# Antibody variants against an Acinetobacter ABM domain-containing protein

The target is an ABM domain-containing protein from Acinetobacter: MVIEQAQITVHAGQEQAFEKKFYEVSEVFRNTEGCQKFRLLRGIDHPQNYALVIQWTSKEIHEAFMQTAEFKQWFTAIKPFLAERIKMEHFERTL

The starting antibody Fv has a heavy chain (HC) and a light chain (LC), each numbered sequentially: VH: QVQLVESGGGVVRPGRSLRLSCAASGFTFSNHAMNWVRQAPGKGLEWVAYILYDSSIKYYRDSVKGRFTISRDDSKNTLYLQMNSLRTEDTAVYYCAREHSGEDSNDDDDGYLDVWGLGTTVTVSS VL: DIVMTQSPLSLSVTPGEPASISCRSSQSLLQPGVGNLLDWYLQKPGHSPQLLIYLASKRASGVPDRFSGSGSGTEYTLKISRVEAEDVGVYYCMQSALHPYTFGQGTKLEIK

Every structure and binding outcome here is a computed prediction, and none has been measured.

## 1. LC G33Y and S96T

The first variant combines LC G33Y with LC S96T and ranks worse than the start, which remains the reference. LC Gly33 lies lightly against target Met66, Gln67, Phe71 and Lys72, while LC Ser96 makes a backbone hydrogen bond to target Lys79. After the replacements, the antibody cannot be placed reliably. A tyrosine may not fit where glycine sits, but neither change is tested alone.

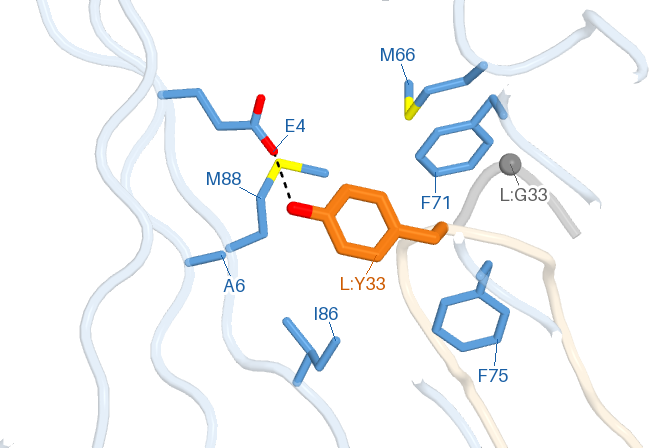
LC G33Y near target Met66, Phe71 and Phe75, with the old side chain gray, the new one orange and target residues blue. Here and below, any dashes link polar atoms that lie close in one sampled model; the text follows the consensus of the predictions, so the two can differ.

## 2. HC Y59R and LC A97G

With HC Y59R and LC A97G, the modelled interface deteriorates, and both are dropped. HC Tyr59 rests against target His11 and hydrogen-bonds to the backbone of target Pro80, whereas LC Ala97 only grazes target Lys79. Losing the tyrosine seems the likelier cost, although the new complex is too uncertain to confirm it.

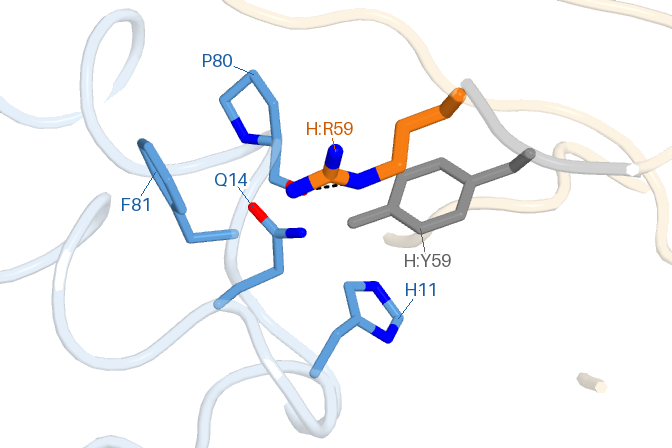
HC Y59R beside target His11, Gln14, Pro80 and Phe81.

## 3. LC S28Y, Q31N and V34M

LC S28Y, Q31N and V34M together score below the reference, so the start stands. There, LC Ser28 forms a backbone hydrogen bond to target Arg85, and LC Gln31 and Val34 both lean on target Phe75. The variant has no trustworthy bound arrangement. A disturbed fit around Phe75 is one possible cause.

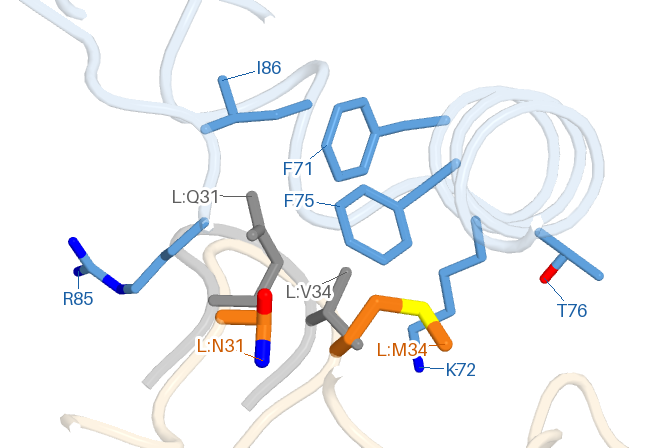
LC V34M and Q31N with target Phe71, Phe75, Arg85 and Ile86.

## 4. HC D108Y and D110T

Pairing HC D108Y with HC D110T improves the modelled interface greatly, making this the reference. HC Tyr108 keeps the aspartate's contact with target Lys72 and its backbone hydrogen bond to target Thr76, and also reaches target Gln73. HC residue 110 shifts from target Thr76 to Phe75 and Lys79.

Nearby, HC Asp109 gains a salt bridge with target Lys72, and LC Gln31 hydrogen-bonds to the backbone of target Ile86, though LC Lys58 approaches the like-charged target Lys72. Carboxylates are costly to strip of water, so a less acidic loop may settle more easily. Each replacement's share is unknown.

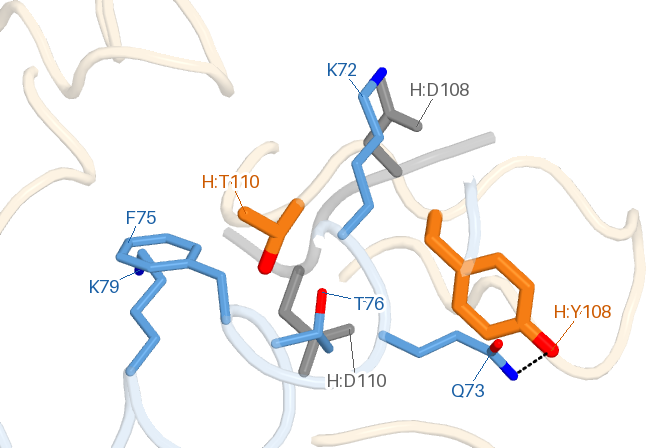
HC D108Y and D110T against target Lys72, Gln73, Phe75, Thr76 and Lys79.

## 5. LC L37F

LC L37F ranks better and is carried forward. The leucine hardly reaches target Lys79, but phenylalanine lies against both Lys79 and target Phe75. The larger ring plausibly fills space between an aromatic neighbour and the lysine's hydrocarbon stem. LC Val34 also gains contact with target Lys72, while HC Thr110 leaves target Phe75 and LC Gln31 loses its bond to target Ile86.

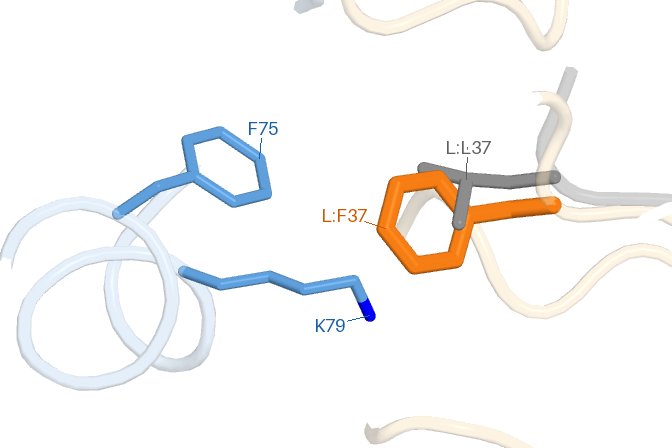
LC L37F next to target Phe75 and Lys79.

## 6. HC I57A

The single replacement HC I57A scores above the reference and is kept. Isoleucine presses on target Pro80 and Phe81, while alanine only brushes target Gln14 and Phe81. The gains appear among its neighbours: HC Tyr53 hydrogen-bonds to target Lys21, and HC Tyr59 meets target Gln14. Removing bulk may let the whole loop sit more comfortably.

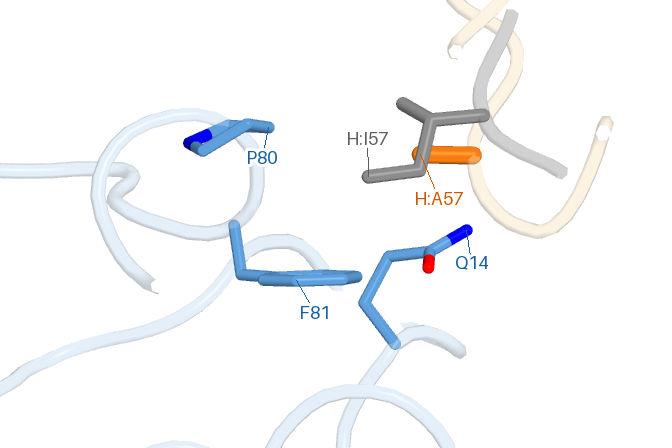
HC I57A with target Gln14, Pro80 and Phe81.

## 7. LC L98G

The modelled interface deteriorates sharply with LC L98G, so leucine stays. LC Leu98 covers target Leu82, Ala83 and Glu84, a loop with which glycine keeps no lasting contact. LC Val34 also loses target Lys72, and new contacts between LC Gln31 and target Ile86 do not compensate. Lost nonpolar packing probably explains the drop, perhaps along with glycine's flexibility.

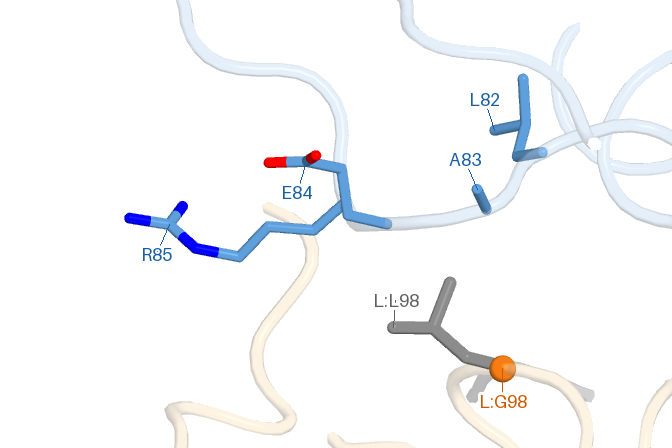
LC L98G beside target Leu82, Ala83, Glu84 and Arg85.

## 8. LC S96E

LC S96E ranks about level with the reference and is not adopted. Glutamate retains serine's backbone hydrogen bond to target Lys79 and adds a salt bridge to it. The attraction may only just repay the cost of pulling both charges from water.

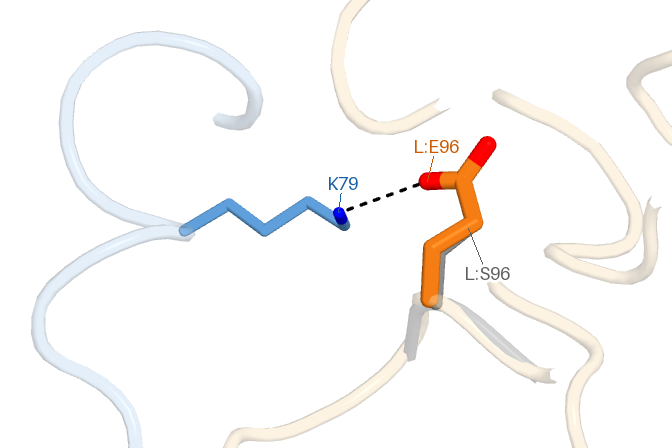
LC S96E with target Lys79.

## 9. HC Y50D, HC Y108T and LC S28N

A variant carrying HC Y50D, HC Y108T and LC S28N ranks worse and is set aside. HC Thr108 still touches target Lys72 and Gln73, but lacks the tyrosine's contact with target Ala69 and its backbone hydrogen bond to target Thr76. HC Asp50 gives up a faint contact with target Pro80, while LC Asn28 lies against target Arg85 as serine does.

Elsewhere, HC Thr110 loses target Lys79, HC Asp54 gains a salt bridge to target Lys21, and LC His99 meets target Pro80. The missing hydrogen bond is a reasonable suspect, though only one of several.

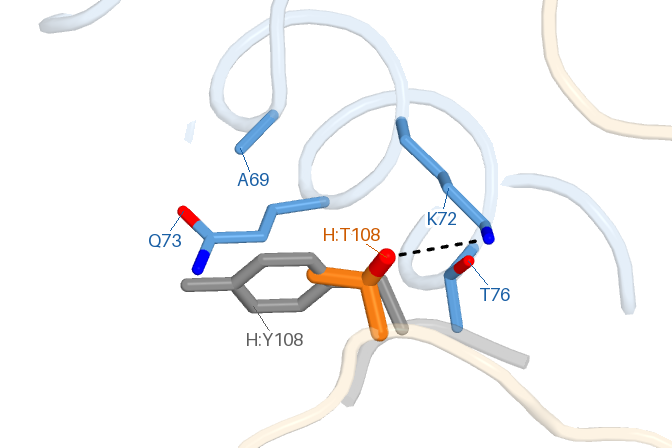
HC Y108T near target Ala69, Lys72, Gln73 and Thr76.

## 10. HC T110S

HC T110S leaves the ranking essentially unchanged, and threonine is retained. Threonine sits against target Thr76 and Lys79, which serine, a methyl group smaller, only skims. That packing apparently contributes little.

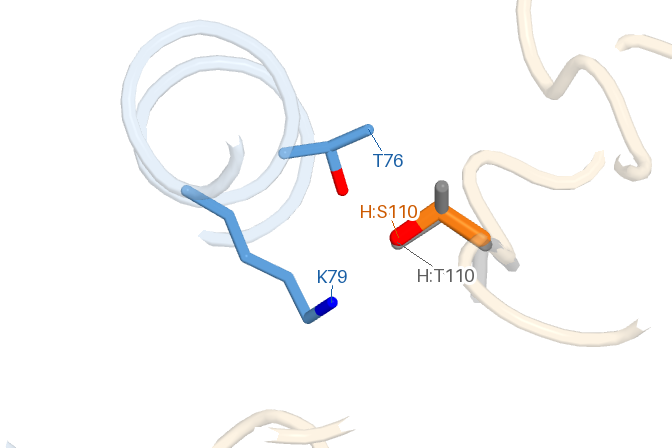
HC T110S beside target Thr76 and Lys79.

## 11. HC Y108V, HC D109V and LC A97L

With HC Y108V, HC D109V and LC A97L, the modelled interface improves, and all three enter the reference. HC Val108 loses target Ala69 but preserves the contacts with target Lys72 and Gln73 and the backbone bond to target Thr76. HC Val109 gives up the salt bridge to target Lys72 and just grazes Thr76. LC Leu97 lies against target Arg85, whereas alanine only brushes target Lys79.

The close approach of LC Lys58 to target Lys72 disappears, as does the contact of HC Thr110 with target Lys79. New packing and reduced repulsion could outweigh the lost salt bridge, but no single replacement can take the credit.

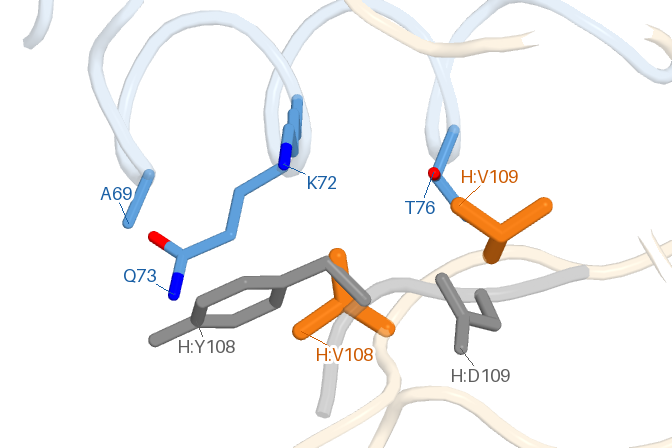
HC Y108V and D109V with target Ala69, Lys72, Gln73 and Thr76.

## 12. HC Y53D and LC H99I

HC Y53D plus LC H99I scores about the same as the reference, which stays. HC Asp53 loses the tyrosine's hydrogen bond to target Lys21, but HC Asp54 forms a salt bridge there. LC Ile99 makes a backbone hydrogen bond to target His11, which the original histidine scarcely reaches, and HC Tyr50 settles on target Pro80. Gains and losses may cancel.

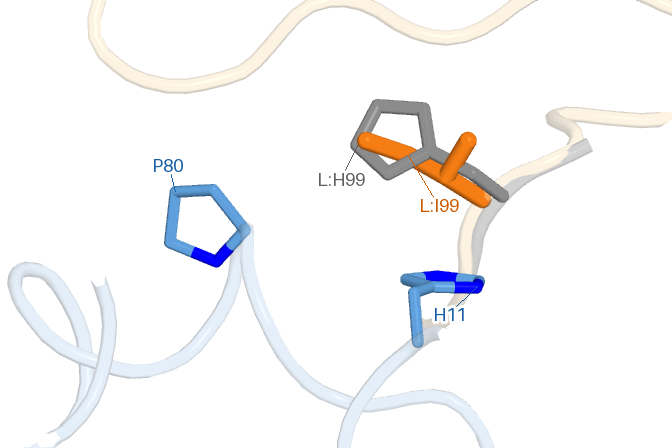
LC H99I near target His11 and Pro80.

## 13. HC S56A

HC S56A makes no appreciable difference to the ranking and is left out. Serine has only glancing contact with target Gln14, Ala17 and Phe81, and alanine with Gln14 and Ala17. The hydroxyl seems to do little at this edge of the site.

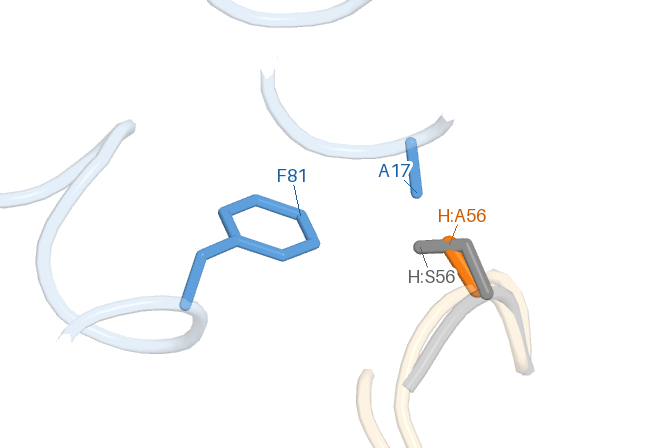
HC S56A with target Ala17 and Phe81.

## 14. LC P32Y

The LC P32Y variant roughly ties with the reference, so proline remains. Proline sits loosely by target Met66, Phe71 and Arg85, while tyrosine makes firmer contact with Met66. The contacts do not explain why this brings no gain.

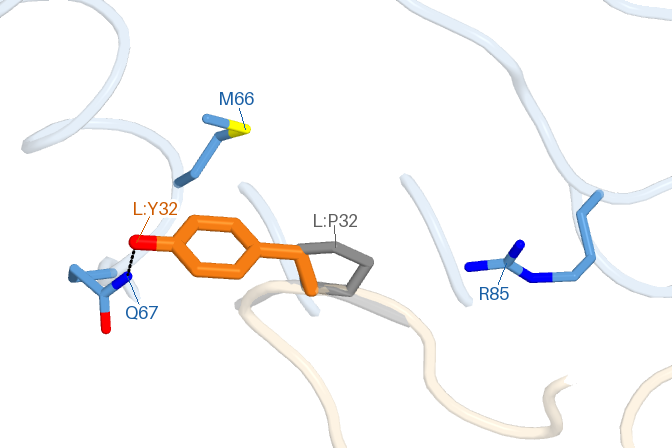
LC P32Y beside target Met66, Gln67 and Arg85.

## 15. HC L52F and T110Q

Together, HC L52F and HC T110Q score below the reference and are discarded. HC Phe52 keeps leucine's contact with target Pro80 and adds target Ala77, while HC Gln110 touches target Thr76 as threonine does. Further contacts appear, including a salt bridge from HC Asp54 to target Lys21, so the decline has no evident cause in the contacts. The larger side chains might introduce strain.

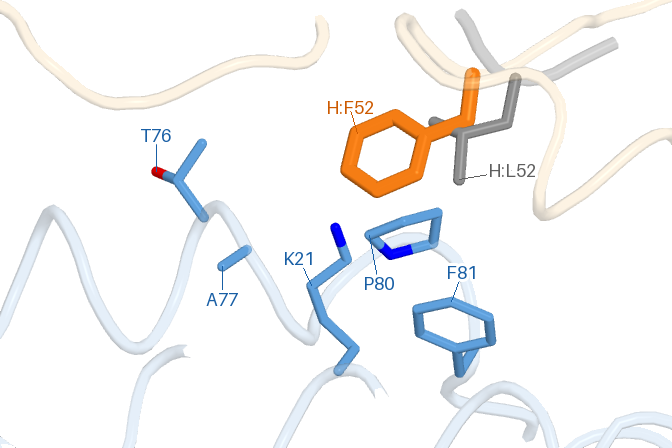
HC L52F among target Lys21, Thr76, Ala77, Pro80 and Phe81.

## 16. HC V108S

The ranking holds steady with HC V108S, and the reference keeps valine. Serine loses the packing against target Lys72 and Gln73 yet retains the backbone hydrogen bond to target Thr76. This suggests that the bond matters more here than side-chain bulk.

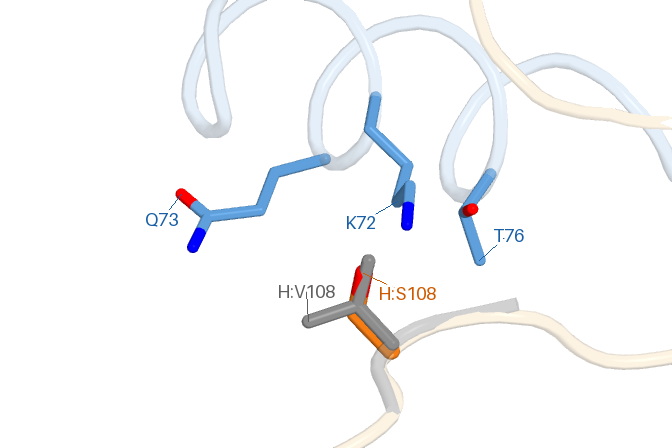
HC V108S near target Lys72, Gln73 and Thr76.

## The resulting design

Variant 11 is the best overall and ranks far better than the start, with a confidently predicted interface. It carries HC I57A, D108V, D109V and D110T, together with LC L37F and A97L.

Its sequence is: VH: QVQLVESGGGVVRPGRSLRLSCAASGFTFSNHAMNWVRQAPGKGLEWVAYILYDSSAKYYRDSVKGRFTISRDDSKNTLYLQMNSLRTEDTAVYYCAREHSGEDSNDVVTGYLDVWGLGTTVTVSS VL: DIVMTQSPLSLSVTPGEPASISCRSSQSLLQPGVGNFLDWYLQKPGHSPQLLIYLASKRASGVPDRFSGSGSGTEYTLKISRVEAEDVGVYYCMQSLLHPYTFGQGTKLEIK

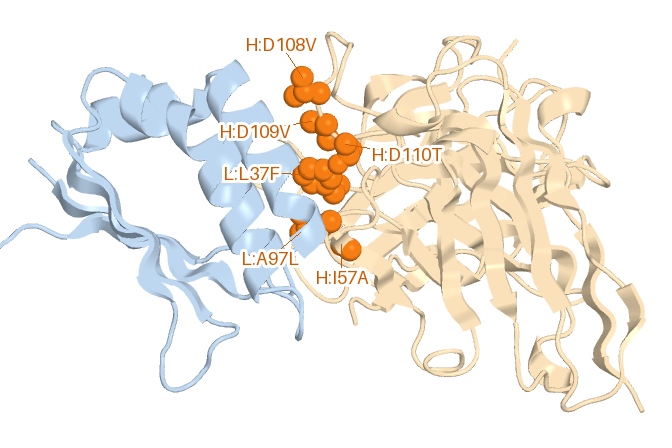
The final complex, with the target pale blue, the binder pale orange and side chains that differ from the start as orange spheres.

## What this target wants

The predictions favor largely nonpolar packing along the target's helical stretch from Phe71 to Phe81 and the loop that follows. The clearest evidence supports leucine at LC 98, against target Leu82 to Glu84, and an aromatic ring at LC 37, against target Phe75 and Lys79. LC Gln31 and Val34 also flank target Phe75, and LC Leu97 meets target Arg85, though these are tested only in combinations.

Around target Pro80 and Phe81, the models prefer a small alanine at HC 57, alongside HC Leu52 and Tyr59. At HC 108 to 110, they favor uncharged residues over a run of aspartates, with serine tolerated at either 108 or 110. The favored arrangement keeps backbone hydrogen bonds from HC 108 to target Thr76, LC 96 to target Lys79 and LC 30 to target Arg85.

Above all, the predictions argue against removing the LC Leu98 side chain. Combined replacements give weaker warnings against bulk at LC 33, HC 52 or HC 110, and against arginine at HC 59. An added salt bridge or extra contact does not by itself promise stronger predicted binding.